# Nanobody variants against a four-helix bundle copper-binding protein

The target is a four-helix bundle copper-binding protein: MALTQIDHVSEDEEMQECIDSCLECAQACEWCADECADEGEEMAECLRLCRDVADLVSLHARFMARNSGYSSDVAAITADACEECADECEQHDAEHCQVCADVLRDCAETCRNMASA

The starting nanobody, numbered sequentially along its chain: EVQLVESGGGVVQPGGSLRLSCAASGSSASPRVMYWYRQAAGIERELIATILFGGSSKYVDSVKGRFTISRDNSENTMYLQMNSLRAEDTGLYYCAAVRLLLLRPVFYWGQGTLVTVSS

Modelled complex:
């Protein structure tokens, strides 16, 4: 039996899942921020957090792709940011906020997993 | 393009159980966030459960403790285990998924599977 093939496949899969979720999260956050821009002052915090998260998840995906030594630290910060942004989005009834919050929670989970690796 | 197909609906007595399935196909990647909705006659569809790719889930209050959402990502299939069914649970049950395409979300819906809880 090829011992090395069986025991270590899951780590590469977790990184790929996190990259995939980060890219989707960036798209969702950019969409949500664009929708919030037309909805007035009550959406200002949601807009700001979505923009920050879009930058962080994009950076994290790039660091993972090149095995940066900072990748796990960025993963932790990014997971925290995703959770904070999701908390903000969930306070709003708008569909774009609720969908974005779901995507943010998914991304926070994958980023948290990469922070502990 | 994602295609969603529900199955498992039927007629049950109050207090009974059903397990719904939602098979996803058509795309190279499984949807990361998936949902169950239901629609009673004359009412708008309501979200009842959400599941994330890793299995984390949330529910509306009316089904908490009675319904369990789960998924098997290797089979691209999501499930809804419905226990302690009540007459008010009668309706069409839809699975749904969201995909981000070209910077806009696209919701994909199944055709629905009918659940009838009759006393």
């Amino acid at each position: 039996m090829a011992l090395t093939q069986i025991d270590h496949v899951s780590e590469d899969e977790e990184m790929q899942e996190c990259i995939d979720s980060c890219l989707e999260c960036a798209q969702a956050c950019e969409w949500c921020a664009d929708e919030c821009a037309d909805e007035g002052e009550e959406m200002a915090e949601c807009l700001r957090l979505c923009r920050d998260v879009a930058d962080l998840v994009s950076l994290h995906a790039r660091f993972m792709a090149r095995n940066s030594g900072y990748s796990s630290d960025v993963a932790a910060i990014t997971a925290d940011a995703c959770e904070e942004c999701a908390d903000e989005c969930e306070q709003h009834d708008a569909e774009h906020c609720q969908v974005c919050a779901d995507v943010l929670r998914d991304c926070a989970e994958t980023c948290r997993n990469m922070a502990s690796a | 393009e994602v295609q969603l197909v529900e199955s498992g609906g039927g007629v049950v007595q109050p207090g009974g159980s059903l397990r719904l399935s939602c098979a996803a196909s058509g795309s190279s990647a499984s949807p990361r966030v998936m949902y169950w909705y239901r629609q009673a006659a004359g009412i708008e569809r309501e979200l009842i459960a959400t599941i994330l790719f890793g299995g984390s889930s949330k529910y509306v209050d009316s089904v908490k403790g009675r319904f369990t959402i789960s998924r098997d990502n290797s089979e691209n299939t999501m499930y809804l285990q419905m226990n302690s069914l009540r007459a008010e649970d009668t309706g069409l049950y839809y699975c749904a998924a969201v995909r981000l395409l070209l910077l806009r979300p696209v919701f994909y819906w199944g055709q629905g599977t009918l659940v009838t809880v009759s006393s």

All structures and outcomes here come from computation, not from measurement.

## P105F

What happens when Pro105, in the binder's CDR3, becomes phenylalanine?

Result: P105F is predicted to impair binding relative to the starting design, which remains the reference. The proline rests against target Trp31, whereas the variant cannot be placed reliably on the target. Proline's compact ring or its restraint on the loop may matter here.

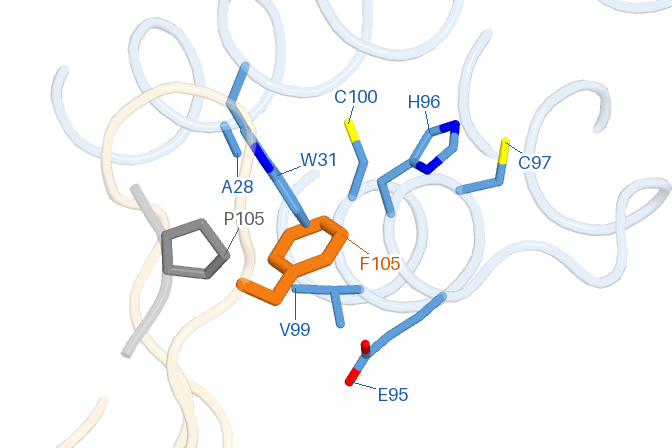
P105F laid onto the earlier design's pose, with the old side chain gray, the new one orange and target residues, including Trp31 and Val99, blue. The close-ups each come from a single predicted structure, whose polar contacts are dashed; the description keeps to bonds found in a majority of the models.

## R104V

How does valine fare in place of Arg104 in CDR3?

Result: Predicted affinity falls with R104V. The arginine lies against target Trp31 and forms salt bridges with target Asp34 and Glu35. Valine cannot pair with those acids, a plausible cost, although the variant's binding geometry is uncertain.

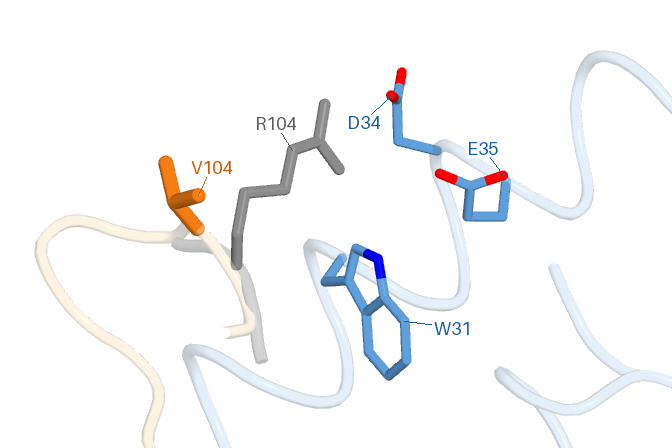
R104V beside target Trp31, Asp34 and Glu35.

## F53R

What follows from replacing Phe53 in CDR2 with arginine?

Result: Computed binding goes down sharply with F53R. Phe53 packs against target Glu17 and has a backbone hydrogen bond to target Asp106. Arginine might seem suited to these acidic neighbours, but no dependable pose emerges, suggesting that the ring's shape counts for more than an opposite charge.

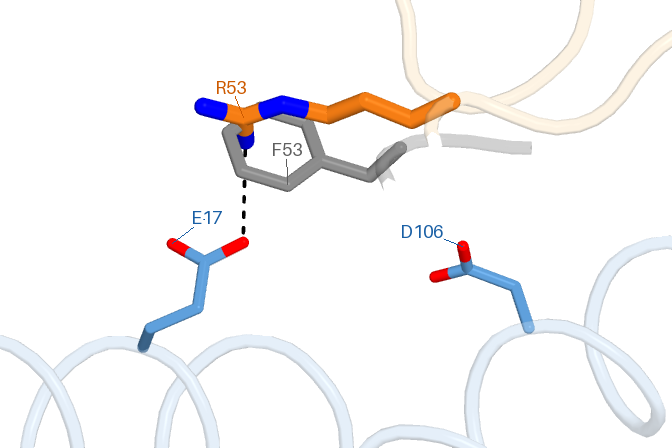
F53R with target Glu17 and Asp106.

## R104L

What does leucine do at binder position 104?

Result: R104L is expected to reduce affinity. Leucine could in principle cover target Trp31 as arginine does, but it cannot form the salt bridges to target Asp34 and Glu35, and the complex is poorly defined. Together with valine, it suggests that hydrophobic bulk cannot replace arginine's charge or reach in this reference.

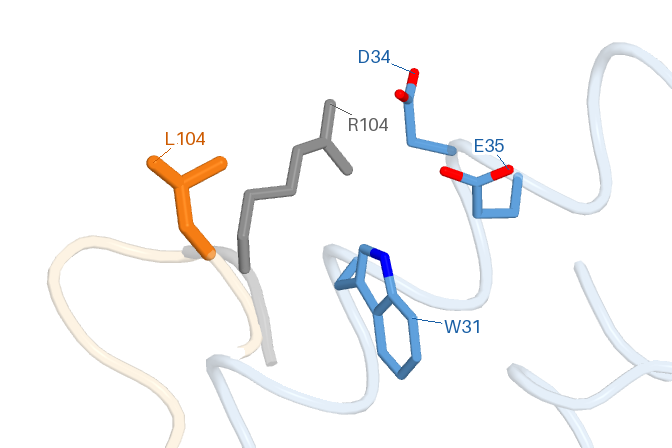
R104L near target Trp31, Asp34 and Glu35.

## L100T

How does the design respond when Leu100 in CDR3 becomes threonine?

Result: The predicted effect of L100T is negative. Leucine sits against target Gln27 and Ala28, and the smaller, more polar threonine probably covers this helical patch less well. Its own contacts are too uncertain to describe.

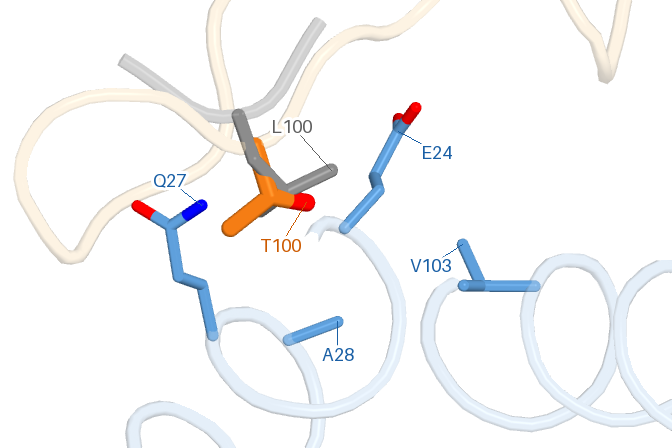
L100T among target Glu24, Gln27, Ala28 and Val103.

## L100I

What if the same leucine becomes isoleucine?

Result: L100I is predicted to improve binding, and this variant becomes the reference. Isoleucine keeps the contacts with target Gln27 and Ala28 and adds packing and a backbone hydrogen bond to target Glu24. Nearby, binder Arg99 gains a salt bridge to that glutamate, and binder Leu103 gains packing and a backbone hydrogen bond to target Gln27.

In exchange, binder Arg32 stops packing against target Glu24, and binder Arg104 loses its salt bridge to target Glu35. Isoleucine branches closer to the backbone than leucine and, unlike threonine, has a wholly nonpolar side chain, which may help seat CDR3 along the helix.

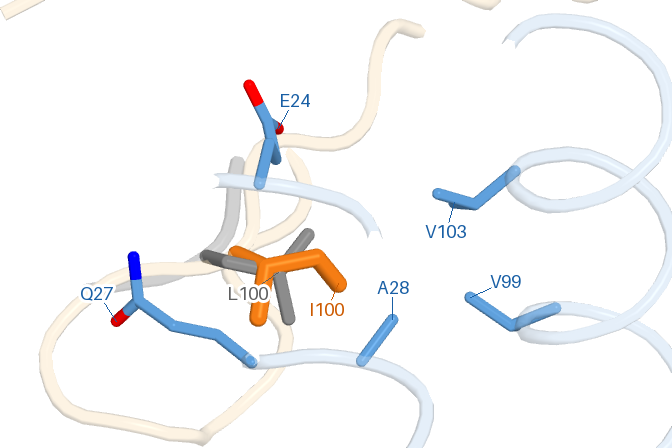
L100I with target Glu24, Gln27, Ala28, Val99 and Val103.

## L52K

What is the effect of lysine in place of Leu52 in CDR2?

Result: Predicted affinity falls steeply with L52K. Leucine lies against target Arg105 and Asp106, while the variant has no trustworthy docking arrangement. A long, positively charged side chain beside the target's arginine may be unfavorable despite the acids nearby.

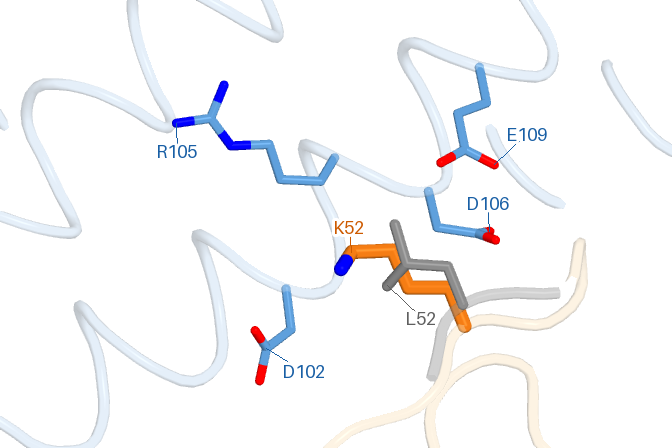
L52K beside target Asp102, Arg105, Asp106 and Glu109.

## V33W

How does exchanging Val33 in CDR1 for tryptophan turn out?

Result: V33W is predicted to impair binding severely. Valine contacts target Asp102, which also receives a hydrogen bond from binder Tyr35. The much larger indole probably crowds this spot, though the variant's placement is too doubtful to show a specific clash.

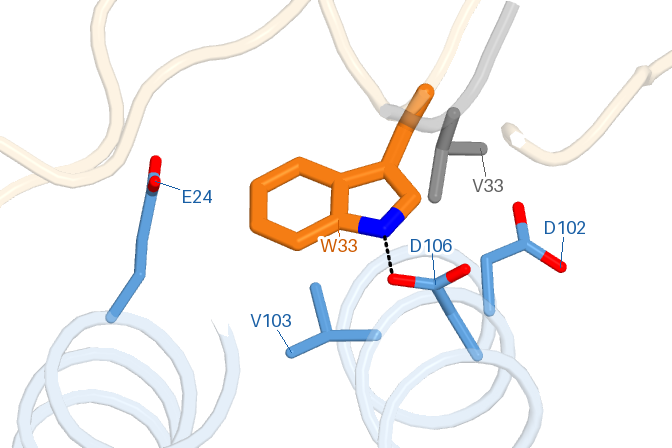
V33W among target Glu24, Asp102, Val103 and Asp106.

## R32K

What happens when Arg32 in CDR1 becomes lysine?

Result: Computed binding goes down with R32K. Arginine packs against target Ser21 and Asp106 and forms a salt bridge with the latter. Lysine only grazes these two and target Glu17 and Glu24. Positive charge alone seems insufficient, perhaps because the contact needs arginine's longer reach and broad guanidinium group.

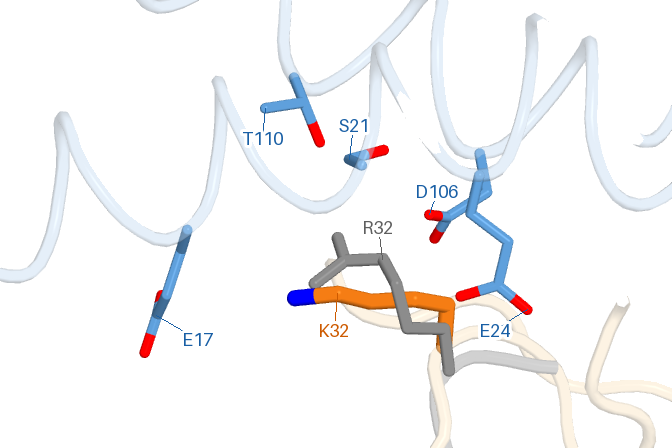
R32K with target Glu17, Ser21, Glu24, Asp106 and Thr110.

## L103F

How does phenylalanine compare with Leu103 in CDR3?

Result: Predicted affinity rises with L103F, which joins L100I in the reference. The backbone hydrogen bond and packing with target Gln27 persist, and the ring also reaches target Glu30. Covering the next turn of the helix is a likely source of the gain.

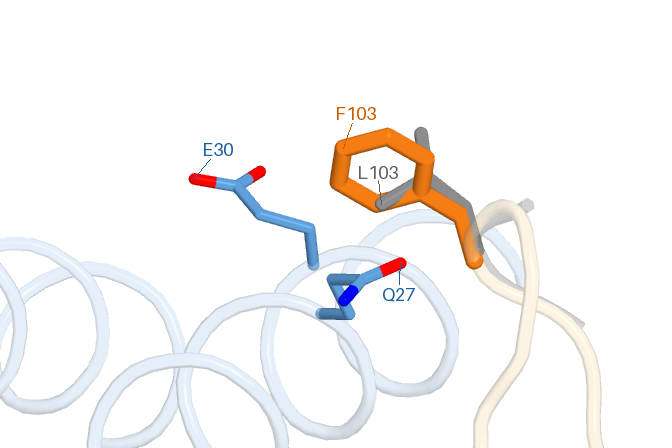
L103F beside target Gln27 and Glu30.

## F103N

What comes of changing the binder's Phe103 to asparagine?

Result: F103N is expected to reduce affinity, so phenylalanine stays. Asparagine preserves both interactions with target Gln27 but gives up the packing against target Glu30. That fits a contribution from the ring's extra coverage in this reference.

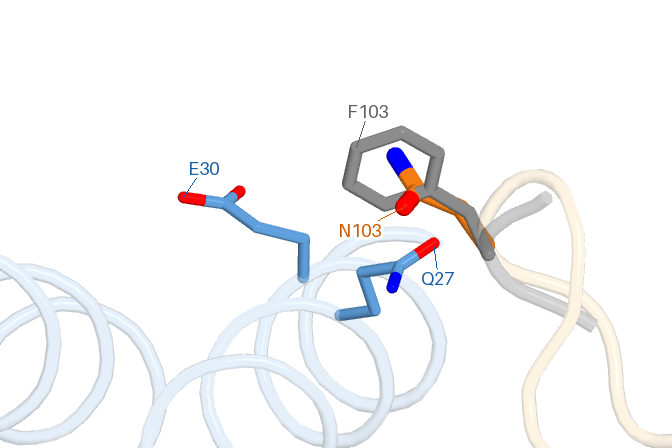
F103N with target Gln27 and Glu30.

## L52T

What does threonine do in place of the binder's Leu52?

Result: L52T leaves predicted binding about the same and is not carried forward. Threonine retains the contacts with target Arg105 and Asp106, adding packing and a hydrogen bond to target Glu109. The contacts alone do not explain the lack of a gain. Considering lysine as well, this position appears to accept modest, uncharged side chains.

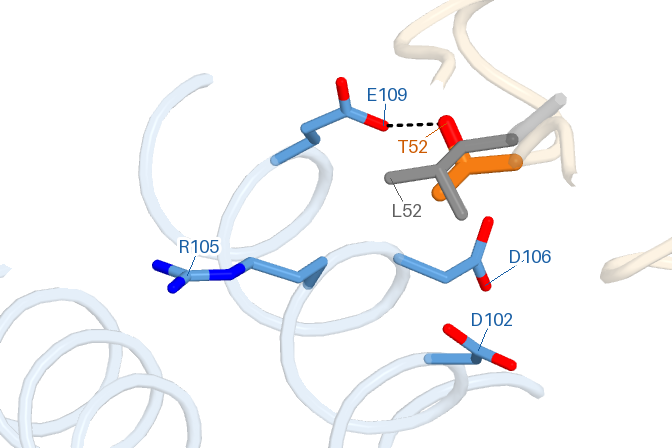
L52T near target Asp102, Arg105, Asp106 and Glu109.

## L102D

How does the design fare when Leu102 in CDR3 becomes aspartate?

Result: Computed binding goes up with L102D, and the mutation enters the reference. Either residue makes a backbone hydrogen bond to target Gln27. Elsewhere, binder Leu52 shifts its packing from target Asp106 to target Asp102, and binder Phe53 loses its backbone hydrogen bond to target Asp106. These changes do not readily explain the gain. Aspartate may suit the loop's shape or solvent exposure better.

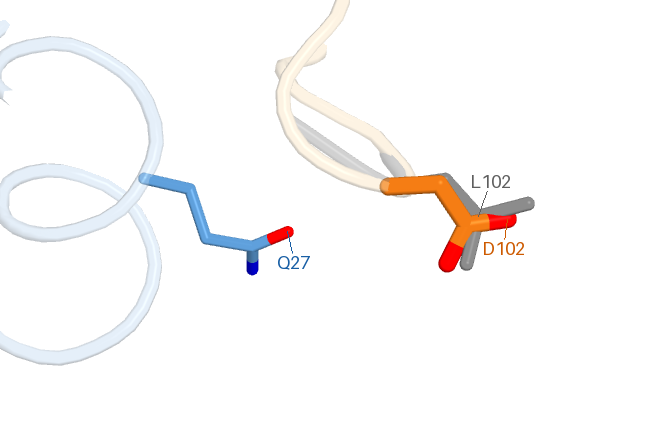
L102D beside target Gln27.

## F103N alongside L102D

What does asparagine at binder position 103 do now that the binder carries Asp102?

Result: The predicted effect of F103N is roughly neutral here, and the reference keeps Phe103. Asparagine again holds target Gln27 and loses target Glu30. This time, binder Val33 gains a contact with target Val103, and binder Phe53 recovers its backbone hydrogen bond to target Asp106. These may offset the loss, so a mutation's cost can depend on the surrounding sequence.

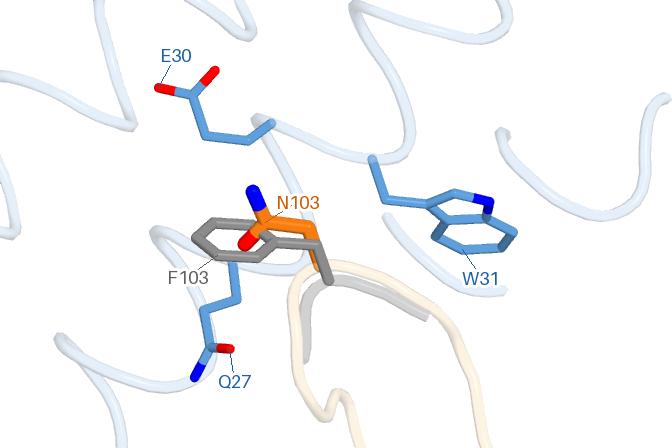
F103N with target Gln27, Glu30 and Trp31.

## I100N

What follows when the binder's Ile100 becomes asparagine?

Result: I100N is expected to reduce affinity greatly. In the reference, isoleucine packs against target Glu24, Gln27, Ala28 and Trp31. Asparagine adds hydrogen bonds, to Glu24 and through the backbone to Gln27, but no longer packs against Gln27 or Trp31. As threonine also suggests, a polar group seems a poor substitute for a well-fitted hydrophobic side chain here.

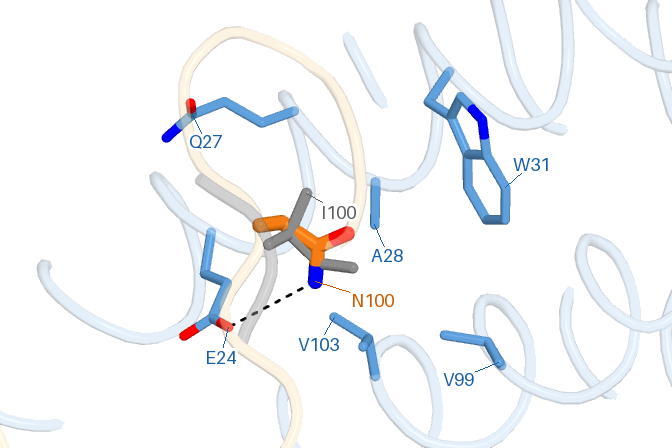
I100N among target Glu24, Gln27, Ala28 and Trp31.

## F107R

How does arginine perform in place of Phe107 in CDR3?

Result: The predicted effect of F107R is strongly negative. Packing against target Val99 gives way to a salt bridge with target Glu95, and the nanobody shifts position. Binder Val33 and Tyr35 lose their hold on target Asp102. Binder Arg32 moves its packing from target Asp106 to target Asp102, gaining salt bridges there and with target Glu24. The new charge pairs apparently cannot make up for the lost hydrophobic contact and disturbed fit.

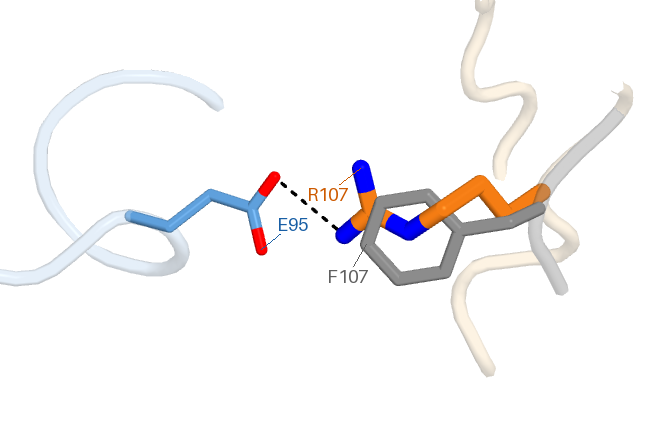
F107R near target Glu95, with the old binder laid onto the new pose.

## F103Y

What happens when the binder's Phe103 becomes tyrosine?

Result: Predicted affinity is essentially unchanged by F103Y, so the reference stands. Tyrosine makes the same backbone hydrogen bond to target Gln27 and covers both Gln27 and Glu30. Its hydroxyl finds no evident partner, consistent with the two rings doing the same job.

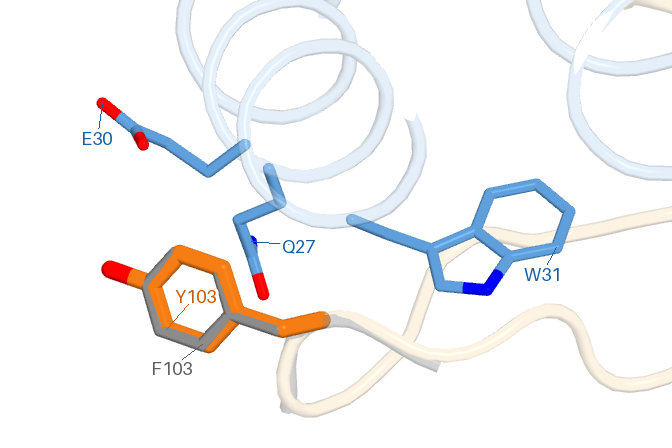
F103Y beside target Gln27, Glu30 and Trp31.

## S56G

What is the effect of glycine in place of Ser56 in CDR2?

Result: Computed binding holds about level with S56G, and serine is retained. Serine forms a hydrogen bond with target Glu109, while glycine makes no lasting contact with the target. Taken with L52T, this suggests that a hydrogen bond to that glutamate contributes little, perhaps because water serves equally well.

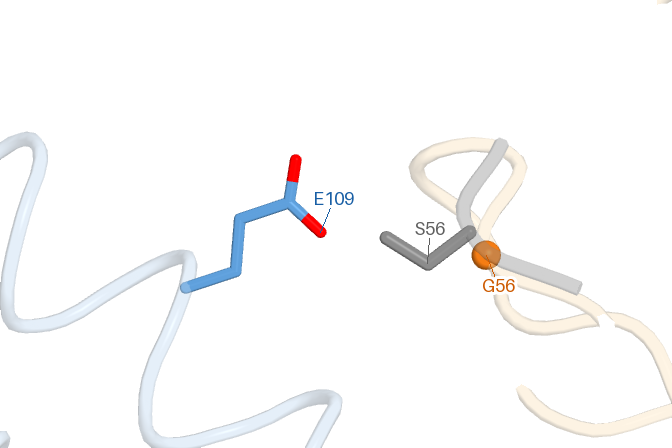
S56G with target Glu109.

## The resulting design

The best design overall carries L100I, L102D and L103F, all in CDR3, and its predicted binding is far better than that of the starting nanobody.

Its sequence is: EVQLVESGGGVVQPGGSLRLSCAASGSSASPRVMYWYRQAAGIERELIATILFGGSSKYVDSVKGRFTISRDNSENTMYLQMNSLRAEDTGLYYCAAVRILDFRPVFYWGQGTLVTVSS

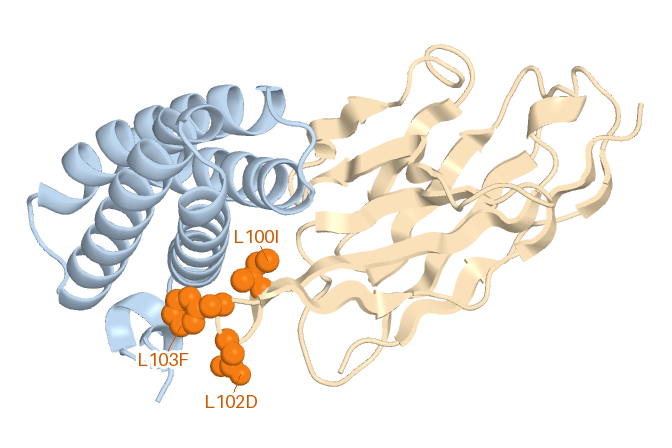
The whole final complex, with the target pale blue, the binder pale orange and the side chains changed by L100I, L102D and L103F as orange spheres.

## What this target wants from a binder

The predictions favor a CDR3 that lies closely along the target helix bearing Glu24, Gln27, Ala28, Glu30 and Trp31. At binder position 100, isoleucine does better than leucine, and the polar replacements fare poorly. Position 103 takes phenylalanine or tyrosine, although the ring's advantage over asparagine fades once the binder has Asp102. That aspartate is preferred to leucine for reasons the contacts leave open. Binder Pro105 against target Trp31 and binder Phe107 against target Val99 are both worth keeping. Binder Arg104 outperforms valine and leucine in the starting design, but it is not among the final interface contacts.

Around target Asp102, Arg105 and Asp106, the predictions favor arginine at binder position 32, a compact valine at 33 and uncharged leucine or threonine at 52, with phenylalanine at 53 against target Glu17. Binder position 56 accepts serine or glycine.

The changes to avoid most are tryptophan at binder position 33, asparagine at 100 and positive charges at 52, 53 or 107. Although this target surface is rich in acids, modelled binding suffers when a fitted hydrophobic side chain is traded for a basic one.